Design review: an antibody Fv against flagellar protein FliT

The starting design is an antibody Fv that sits across a helical face of FliT from a Candidatus Manganitrophaceae bacterium. All structures and outcomes here are computed predictions, not measurements.

Target: MSELTIYKTICCLSEDLLLFAKTGAWDEMITTEEKRRALIEQVKMLSENGRLTEKESGQKVDLIQRILSADTETKTWVEQRMILLQNGFKTERRLLKTYGSHALS

Starting design: VH: EVQLVESGGGVVQPGGSLRLSCVASGFDFDMSNMNWVRQAPGKGLEWVAFVRPRDNIKYYAESVRGRFTISRDDSKNTVFLQMDSLRPEDTAIYYCAKNDFPRGGYRFHTGLEHWGQGTLVTVSS VL: QSALTQPASVSGSPGQSITISCTGTSSNIGRYDLVSWYRQHPGEAPKAIIFDVSYRPSGISNRFSGSKFGNTASLTISGLQAEDEADYYCAALGPKTQWLFGGGTKVTVL

Modelled complex:
Amino acid sequence: MSELTIYKTICCLSEDLLLFAKTGAWDEMITTEEKRRALIEQVKMLSENGRLTEKESGQKVDLIQRILSADTETKTWVEQRMILLQNGFKTERRLLKTYGSHALS
Amino acid sequence: EVQLVESGGGVVQPGGSLRLSCVASGFDFDMSNMNWVRQAPGKGLEWVAFVRPRDNIKYYAESVRGRFTISRDDSKNTVFLQMDSLRPEDTAIYYCAKNDFPRGGYRFHTGLEHWGQGTLVTVSS
Amino acid sequence: QSALTQPASVSGSPGQSITISCTGTSSNIGRYDLVSWYRQHPGEAPKAIIFDVSYRPSGISNRFSGSKFGNTASLTISGLQAEDEADYYCAALGPKTQWLFGGGTKVTVL
Repeated sequence: MSELTIYKTICCLSEDLLLFAKTGAWDEMITTEEKRRALIEQVKMLSENGRLTEKESGQKVDLIQRILSADTETKTWVEQRMILLQNGFKTERRLLKTYGSHALS
Repeated sequence: EVQLVESGGGVVQPGGSLRLSCVASGFDFDMSNMNWVRQAPGKGLEWVAFVRPRDNIKYYAESVRGRFTISRDDSKNTVFLQMDSLRPEDTAIYYCAKNDFPRGGYRFHTGLEHWGQGTLVTVSS
Repeated sequence: QSALTQPASVSGSPGQSITISCTGTSSNIGRYDLVSWYRQHPGEAPKAIIFDVSYRPSGISNRFSGSKFGNTASLTISGLQAEDEADYYCAALGPKTQWLFGGGTKVTVL
């Protein structure tokens, strides 16, 4: 699987996470984050050894910006949910430990 | 420039079948949800189905579940709608549409940003 | 029956502002900020004008604005012009990941 193909998949999963955060689909978030985490580790190893054309490098930058934008908004939704779930559900607490580390600090 | 071009509409008898195609260009097709939305003559819009990129998960309106099959071929930038067991109430213009994120923004949205021109399906005796 | 309720028609004079309502339930419009609006001129495909309650896509005039209160979303068209005469549809995400459309509103410019 090429570096760019992996970034495209990560981007789709990141946008899925945002939708799931907005709609309260927390169990789907856990599954999706597990898939995304594995792909992030895989792409880190390919980036160390990969060669991209100038066009592919531009596409990678665009994908990374989309990923970061989705992540920033997702963290906002998760943080708002954490405030509402002070004594909350076990599932949401697992997501906050895994996903929103800065918001918990 | 984003373009979505539907084809495959026509006249068919009840119980018949048609296969619609939508050829896409001007965007990363393998990153987009692809949708079919229909509009019966003189009526409003009705969402029919969509298919996700990458994992190929499919969703259907209850009115078409079990009769229609959405599929995609990312190598040809094409989404399909296989329509079986057609009924007179399936008569409509069928639009291909995609949902995408705004370029340059961090906002997520699920709206149907781009639509094709539609293809007419008529189911009559 | 449309899952989302819109008035059948709304009219206004050039230069005026009009508002189109879209009423759902606490399990769709009232639950999610995932409301979109589409304009359709006769014989044409729908065109997106508002996403996520209030976001305007590039190329859409700032005369169009969206909002939501409770279970009701609203589309406001200010500075009404002849080309605004069209059918307008709202859409929202339903609780089973289905897309729900309103029945449409015909806007007439007097």

Numbering runs sequentially along each chain. Heavy-chain Met31 and Phe108 lie against the target's helices, the latter covering target Glu15, Leu18 and Leu19. Heavy-chain Asp30, Arg52 and Arg103 form salt bridges with target Lys8, Asp16 and Asp62, respectively, and light-chain Asp52 pairs with target Lys22. Each candidate is built on, and compared with, the best design so far.

Candidate 1. Heavy-chain Tyr106→Arg, in CDR-H3, confers greatly diminished predicted binding. The tyrosine rests on target Ser69 and hydrogen-bonds to it through the backbone. The variant cannot be placed reliably, perhaps because a flexible, charged chain replaces the ring poorly.

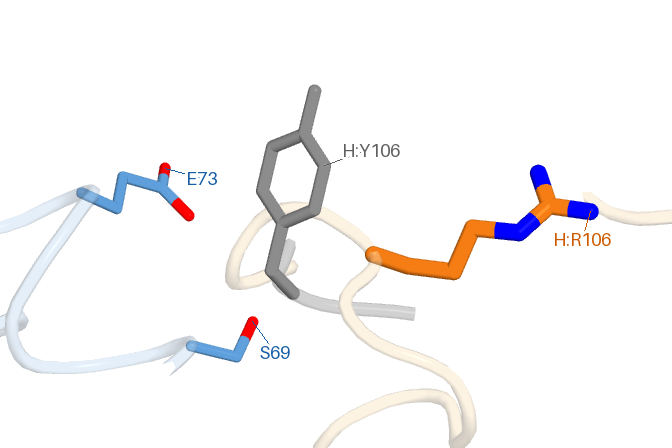
Heavy-chain Tyr106→Arg beside target Ser69 and Glu73, with the old side chain gray, the new one orange and target residues blue. Only one of the repeated predictions is pictured each time, with dashes for its possible hydrogen bonds; only those that persist from model to model count as bonds in the text.

Candidate 2. With heavy-chain Asp100→Asn and Thr110→Arg, modelled binding appears sharply diminished. The original CDR-H3 residues only graze target Arg66 and Leu19, respectively. Added positive charge may suit neither neighbor, but the pose is uncertain and the substitutions are not separated.

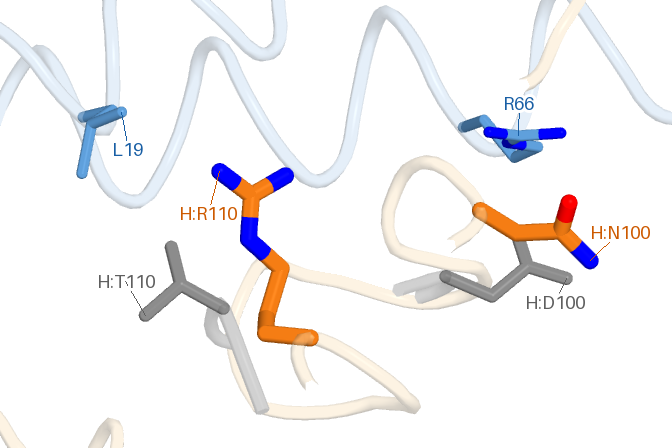
Heavy-chain Asp100→Asn and Thr110→Arg, with target Leu19 and Arg66.

Candidate 3. The light-chain Asp33→Glu variant is about equal to the best design so far in predicted binding. The longer CDR-L1 acid lies more fully against target Trp77, while heavy-chain Phe108 loses a backbone hydrogen bond to target Lys22, a possible trade-off. It is not kept.

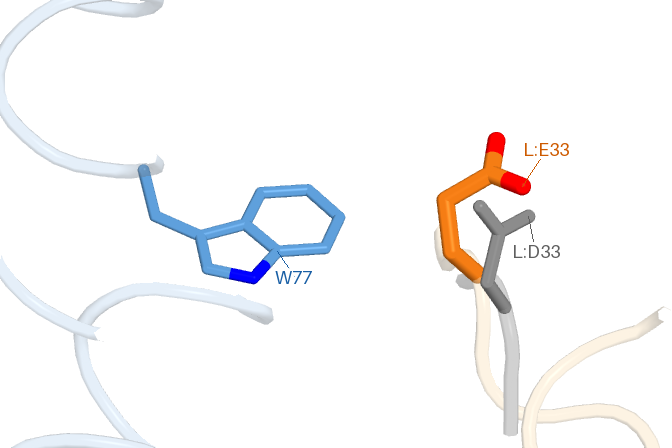
Light-chain Asp33→Glu, with target Trp77.

Candidate 4. Heavy-chain Arg52→Gly with Gly105→Ser gives a binder predicted to be far looser. The first removes the CDR-H2 salt bridge to target Asp16; the second may constrain a CDR-H3 backbone that hydrogen-bonds to target Ser69. No dependable pose emerges to distinguish them.

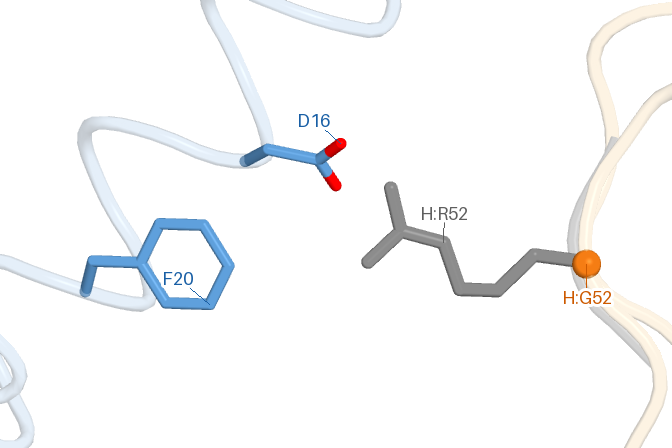
Heavy-chain Arg52→Gly laid onto the earlier pose, with target Asp16 and Phe20.

Candidate 5. After heavy-chain Arg103→Val and light-chain Asp52→Ser, the binder shows a large loss in computed affinity. Neither new side chain can maintain its predecessor's salt bridge, to target Asp62 and Lys22 respectively, which may explain why the pose becomes uncertain.

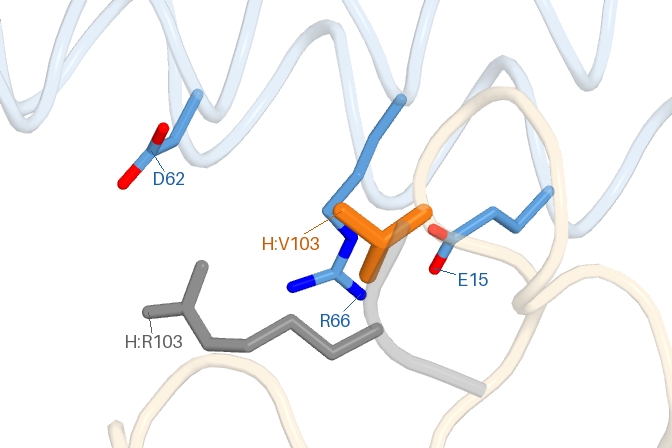
Heavy-chain Arg103→Val laid onto the earlier pose, with target Glu15, Asp62 and Arg66.

Candidate 6. If light-chain Arg31→Asp is introduced, binding is expected to stay about the same. This CDR-L1 position trades a glancing contact with target Thr23 for one with Arg81, and heavy-chain Arg52 settles against target Asp16. The position seems peripheral, and the arginine stays.

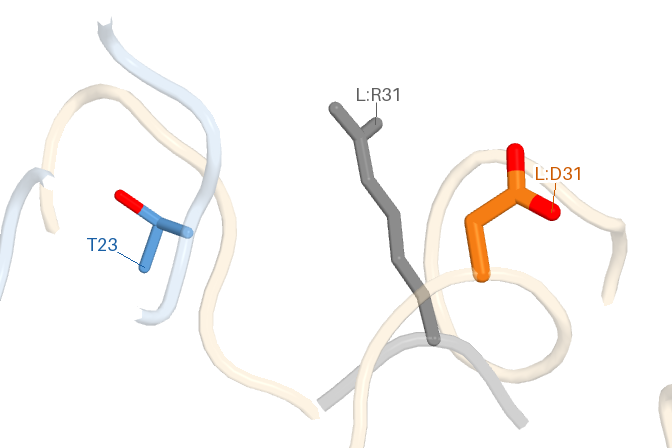
Light-chain Arg31→Asp, with target Thr23.

Candidate 7. Judged against the best design so far, heavy-chain Met31→Glu greatly reduces predicted binding. The CDR-H1 methionine nestles among target Lys8, Cys11 and Cys12. Burying a carboxylate against the cysteines is probably costly, though the variant has no trustworthy pose.

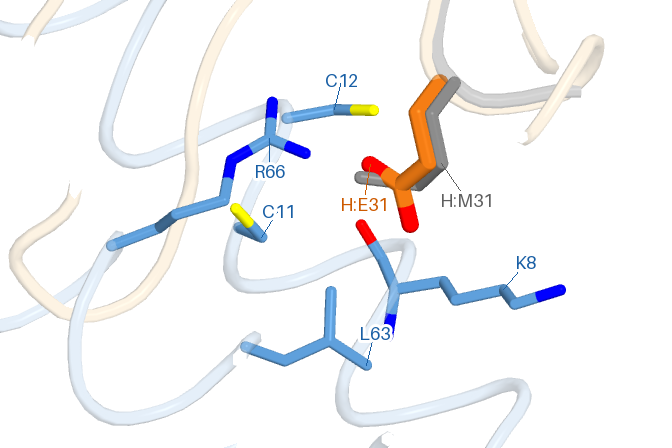
Heavy-chain Met31→Glu laid onto the earlier pose, with target Lys8, Cys11, Cys12, Leu63 and Arg66.

Candidate 8. In the presence of heavy-chain Asp30→Ser and Phe108→Leu, modelled binding appears diminished. Serine gives up the salt bridge to target Lys8, and leucine offers less surface to cover target Glu15, Leu18 and Leu19. Either could matter, and the placement is uncertain.

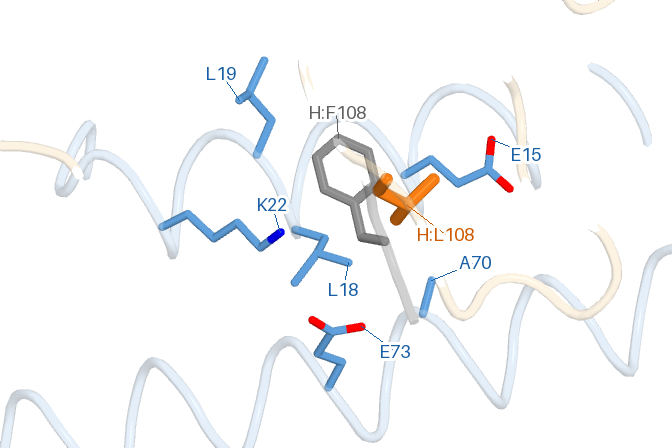
Heavy-chain Phe108→Leu, with target Glu15, Leu18, Leu19, Lys22, Ala70 and Glu73.

Candidate 9. The variant with light-chain Tyr32→Gln and Thr97→Arg proves superior in predicted binding. Gln32 leaves target Thr23 and only brushes Lys22. In CDR-L3, where threonine made no lasting contact, Arg97 pairs with target Asp16 and lies along Leu19. The pose shifts, breaking the bridge from light-chain Asp52 to target Lys22. The arginine plausibly drives the gain but is not tested alone; both substitutions carry forward.

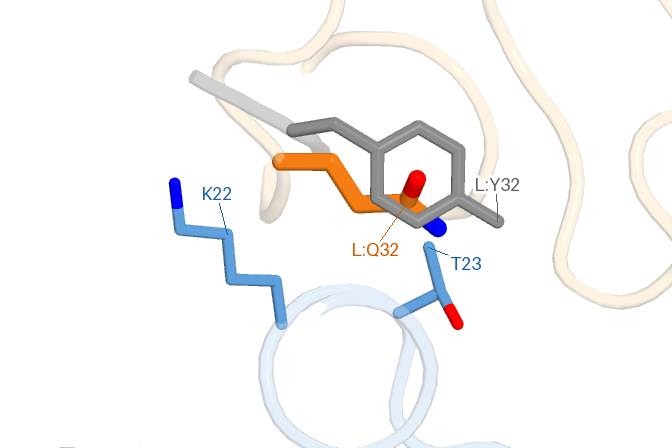
Light-chain Tyr32→Gln, with target Lys22 and Thr23.

Candidate 10. Heavy-chain Arg103→Tyr with Phe108→Tyr yields a binder modelled as looser. Position 103, now near the like-charged target Arg66, loses steady contact. Tyr108 adds hydrogen bonds to target Glu15 and the Arg66 backbone, while heavy-chain Asp55 loses a salt bridge to target Lys35. The new bonds may not repay the cost of burying a hydroxyl.

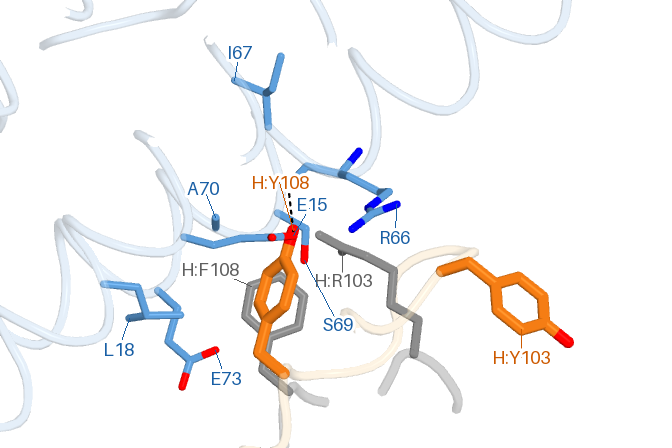
Heavy-chain Arg103→Tyr and Phe108→Tyr, with target Glu15, Leu18, Arg66, Ser69 and Ala70.

Candidate 11. After heavy-chain Pro53→Ala and Phe101→Glu, computed affinity falls steeply. Alanine scarcely reaches target Cys12, which proline covered, and glutamate abandons the ring's contacts with target Glu15 and Leu19, possibly repelled by the former. The pose shifts, and heavy-chain Asp30 and Met31 lose their hold on target Lys8.

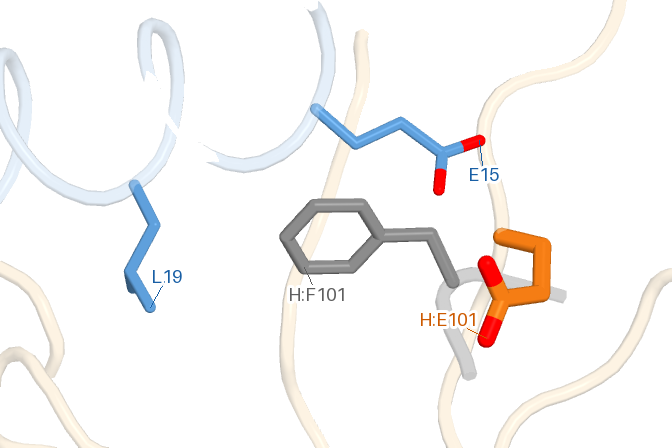
Heavy-chain Phe101→Glu, with target Glu15 and Leu19.

Candidate 12. If heavy-chain Thr110→Phe is introduced, binding is predicted to improve. Threonine has no persistent contact here, whereas the ring covers target Leu18 and Leu19, probably burying exposed hydrophobic surface. Light-chain Pro95 also meets target Thr23. This becomes the best design so far.

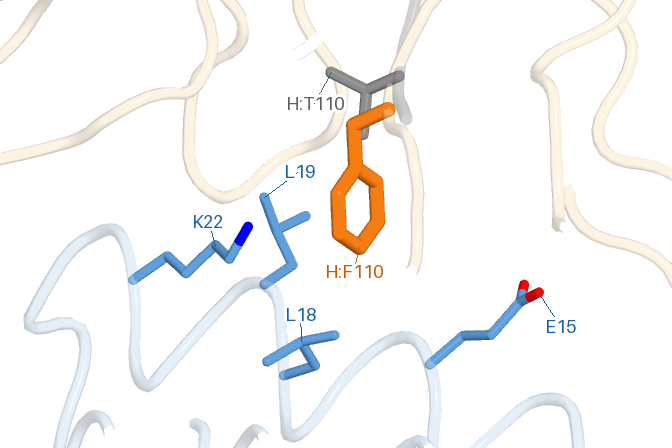
Heavy-chain Thr110→Phe, with target Glu15, Leu18, Leu19 and Lys22.

Candidate 13. Together, heavy-chain Arg107→Tyr and light-chain Gly94→Asp confer diminished predicted binding. Both stay marginal, the first near target Glu73 and the second near Leu19 and Thr23. Elsewhere, heavy-chain Met31 loses contact with target Cys12, among mixed changes that offer no clear explanation.

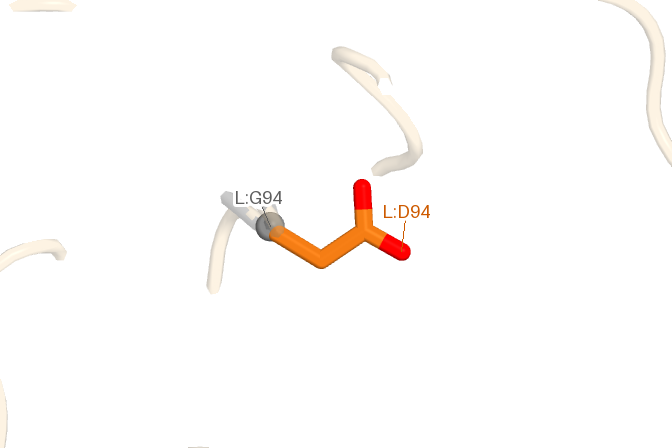
Light-chain Gly94→Asp, with no target residue near enough to draw.

Candidate 14. With light-chain Asp33→Asn, modelled binding appears weaker. The aspartate by now forms a salt bridge with target Lys22 and leans on Trp77; the neutral amide loses the bridge and most of that contact. Since glutamate was tolerated earlier, charge seems more important than length.

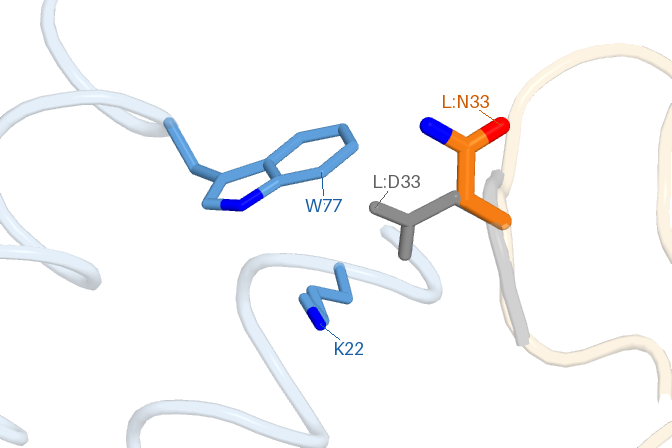
Light-chain Asp33→Asn, with target Lys22 and Trp77.

Candidate 15. The heavy-chain Phe108→Asp variant is far inferior in predicted binding. Of the ring's contacts with target Leu18, Ser69, Ala70 and Glu73, only Leu18 remains. A small acid probably fills this site poorly and is repelled by the nearby glutamates.

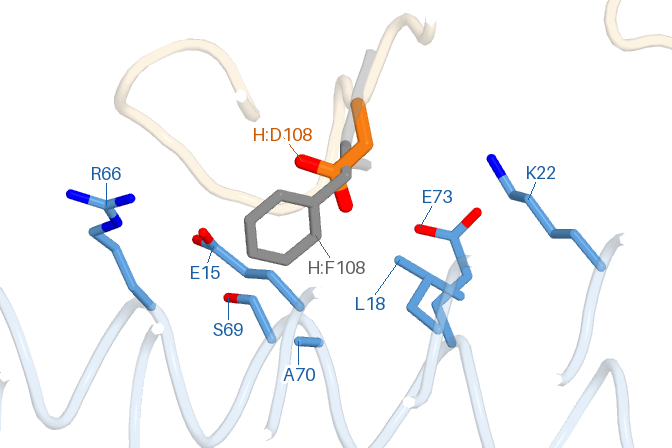
Heavy-chain Phe108→Asp, with target Glu15, Leu18, Ser69, Ala70 and Glu73.

Candidate 16. Heavy-chain Phe101→Val with Arg107→Lys gives a binder predicted to be tighter. Valine relinquishes target Glu15 and Arg66, and lysine only skims target Ser69 and Glu73. The benefit may be indirect: heavy-chain Pro102 now meets target Arg66, heavy-chain Tyr106 hydrogen-bonds to target Asp62, and heavy-chain Asp28 pairs with target Lys8. Both substitutions are kept, with neither credited alone.

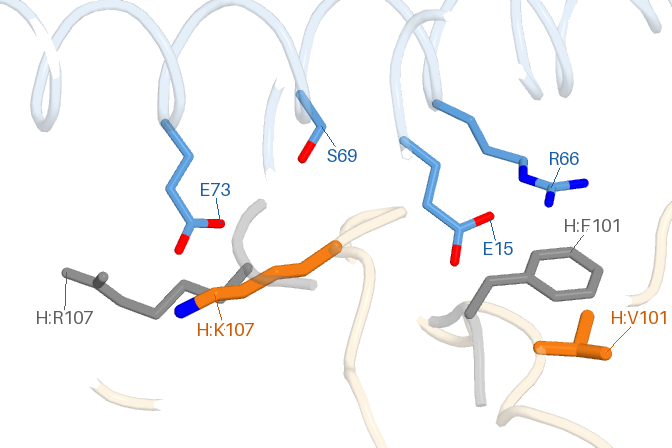
Heavy-chain Phe101→Val and Arg107→Lys, with target Glu15, Arg66, Ser69 and Glu73.

Candidate 17. After heavy-chain Arg54→Tyr and light-chain Asp33→Asn, computed affinity drops. Tyrosine exchanges a hydrogen bond to target Thr9 for one to Asp16, and heavy-chain Asp28 loses target Lys8. Asn33 again loosens the contact with target Trp77; since it was unfavorable alone, the tyrosine's effect is unclear.

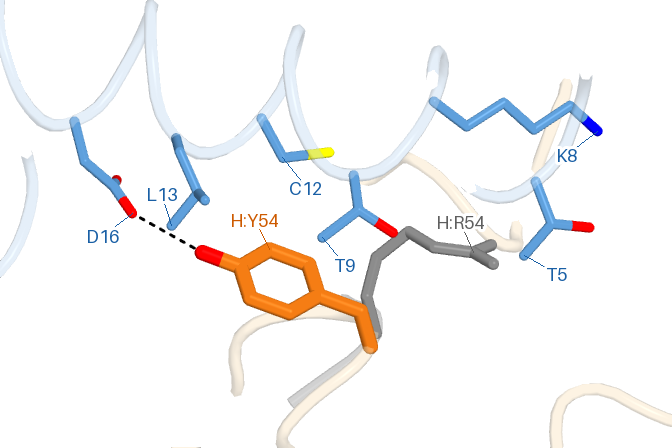
Heavy-chain Arg54→Tyr, with target Lys8, Thr9, Cys12, Leu13 and Asp16.

Candidate 18. If light-chain Asp33→Glu and Arg97→Pro are introduced, binding is expected to weaken greatly. Glu33 still rests on target Trp77. Proline touches target Phe20 but forfeits the arginine's salt bridges to Glu15 and Asp16 and its contact with Leu19. That is the likelier cause, as Glu33 alone was neutral in an earlier design.

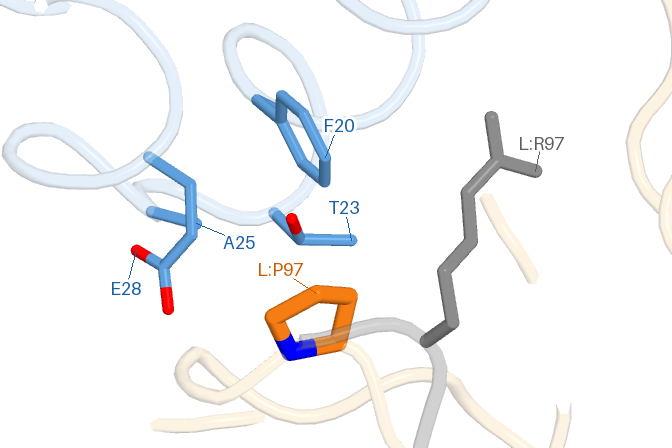
Light-chain Arg97→Pro, the old binder laid onto the new pose, with target Phe20, Thr23, Ala25 and Glu28.

Candidate 16 is the best design overall, carrying heavy-chain Phe101→Val, Arg107→Lys and Thr110→Phe and light-chain Tyr32→Gln and Thr97→Arg. Its predicted binding is far better than the starting design's, with moderate confidence in the modelled interface.

Final design: VH: EVQLVESGGGVVQPGGSLRLSCVASGFDFDMSNMNWVRQAPGKGLEWVAFVRPRDNIKYYAESVRGRFTISRDDSKNTVFLQMDSLRPEDTAIYYCAKNDVPRGGYKFHFGLEHWGQGTLVTVSS VL: QSALTQPASVSGSPGQSITISCTGTSSNIGRQDLVSWYRQHPGEAPKAIIFDVSYRPSGISNRFSGSKFGNTASLTISGLQAEDEADYYCAALGPKRQWLFGGGTKVTVL

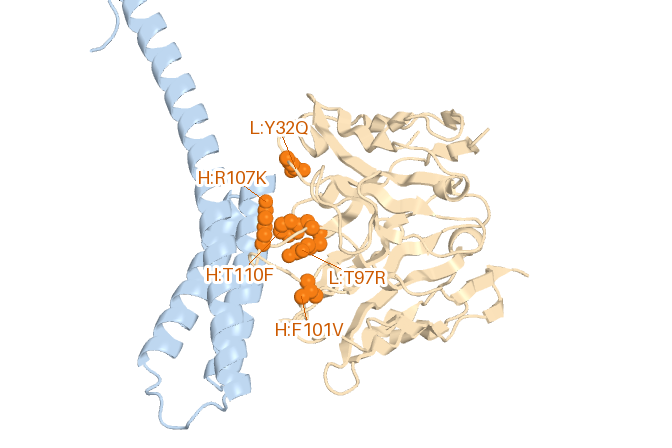
The final complex, with the target pale blue, the binder pale orange and side chains that differ from the start as orange spheres.

The predictions favor a hydrophobic core bordered by matched charges. Phenylalanine suits heavy-chain 110, over target Leu18 and Leu19, and heavy-chain 108, against target Cys11, Arg66 and Ala70. Heavy-chain Met31 covers the target's two cysteines, and heavy-chain Tyr106 lies along target Asp62 to Ser69. Target Glu15 and Asp16 favor arginine partners, with light-chain 97 reaching both and heavy-chain 52 reaching Asp16. Acids suit heavy-chain 28 and 30, facing target Lys8, and light-chain 33, beside target Lys22 and Trp77.

The predictions argue against charge at heavy-chain 31, 106 or 108 and against neutralizing light-chain 33. Less firmly, because those substitutions came in pairs, they also discourage removing the arginines that face target Asp16 and placing arginine at heavy-chain 110 or glutamate at heavy-chain 101.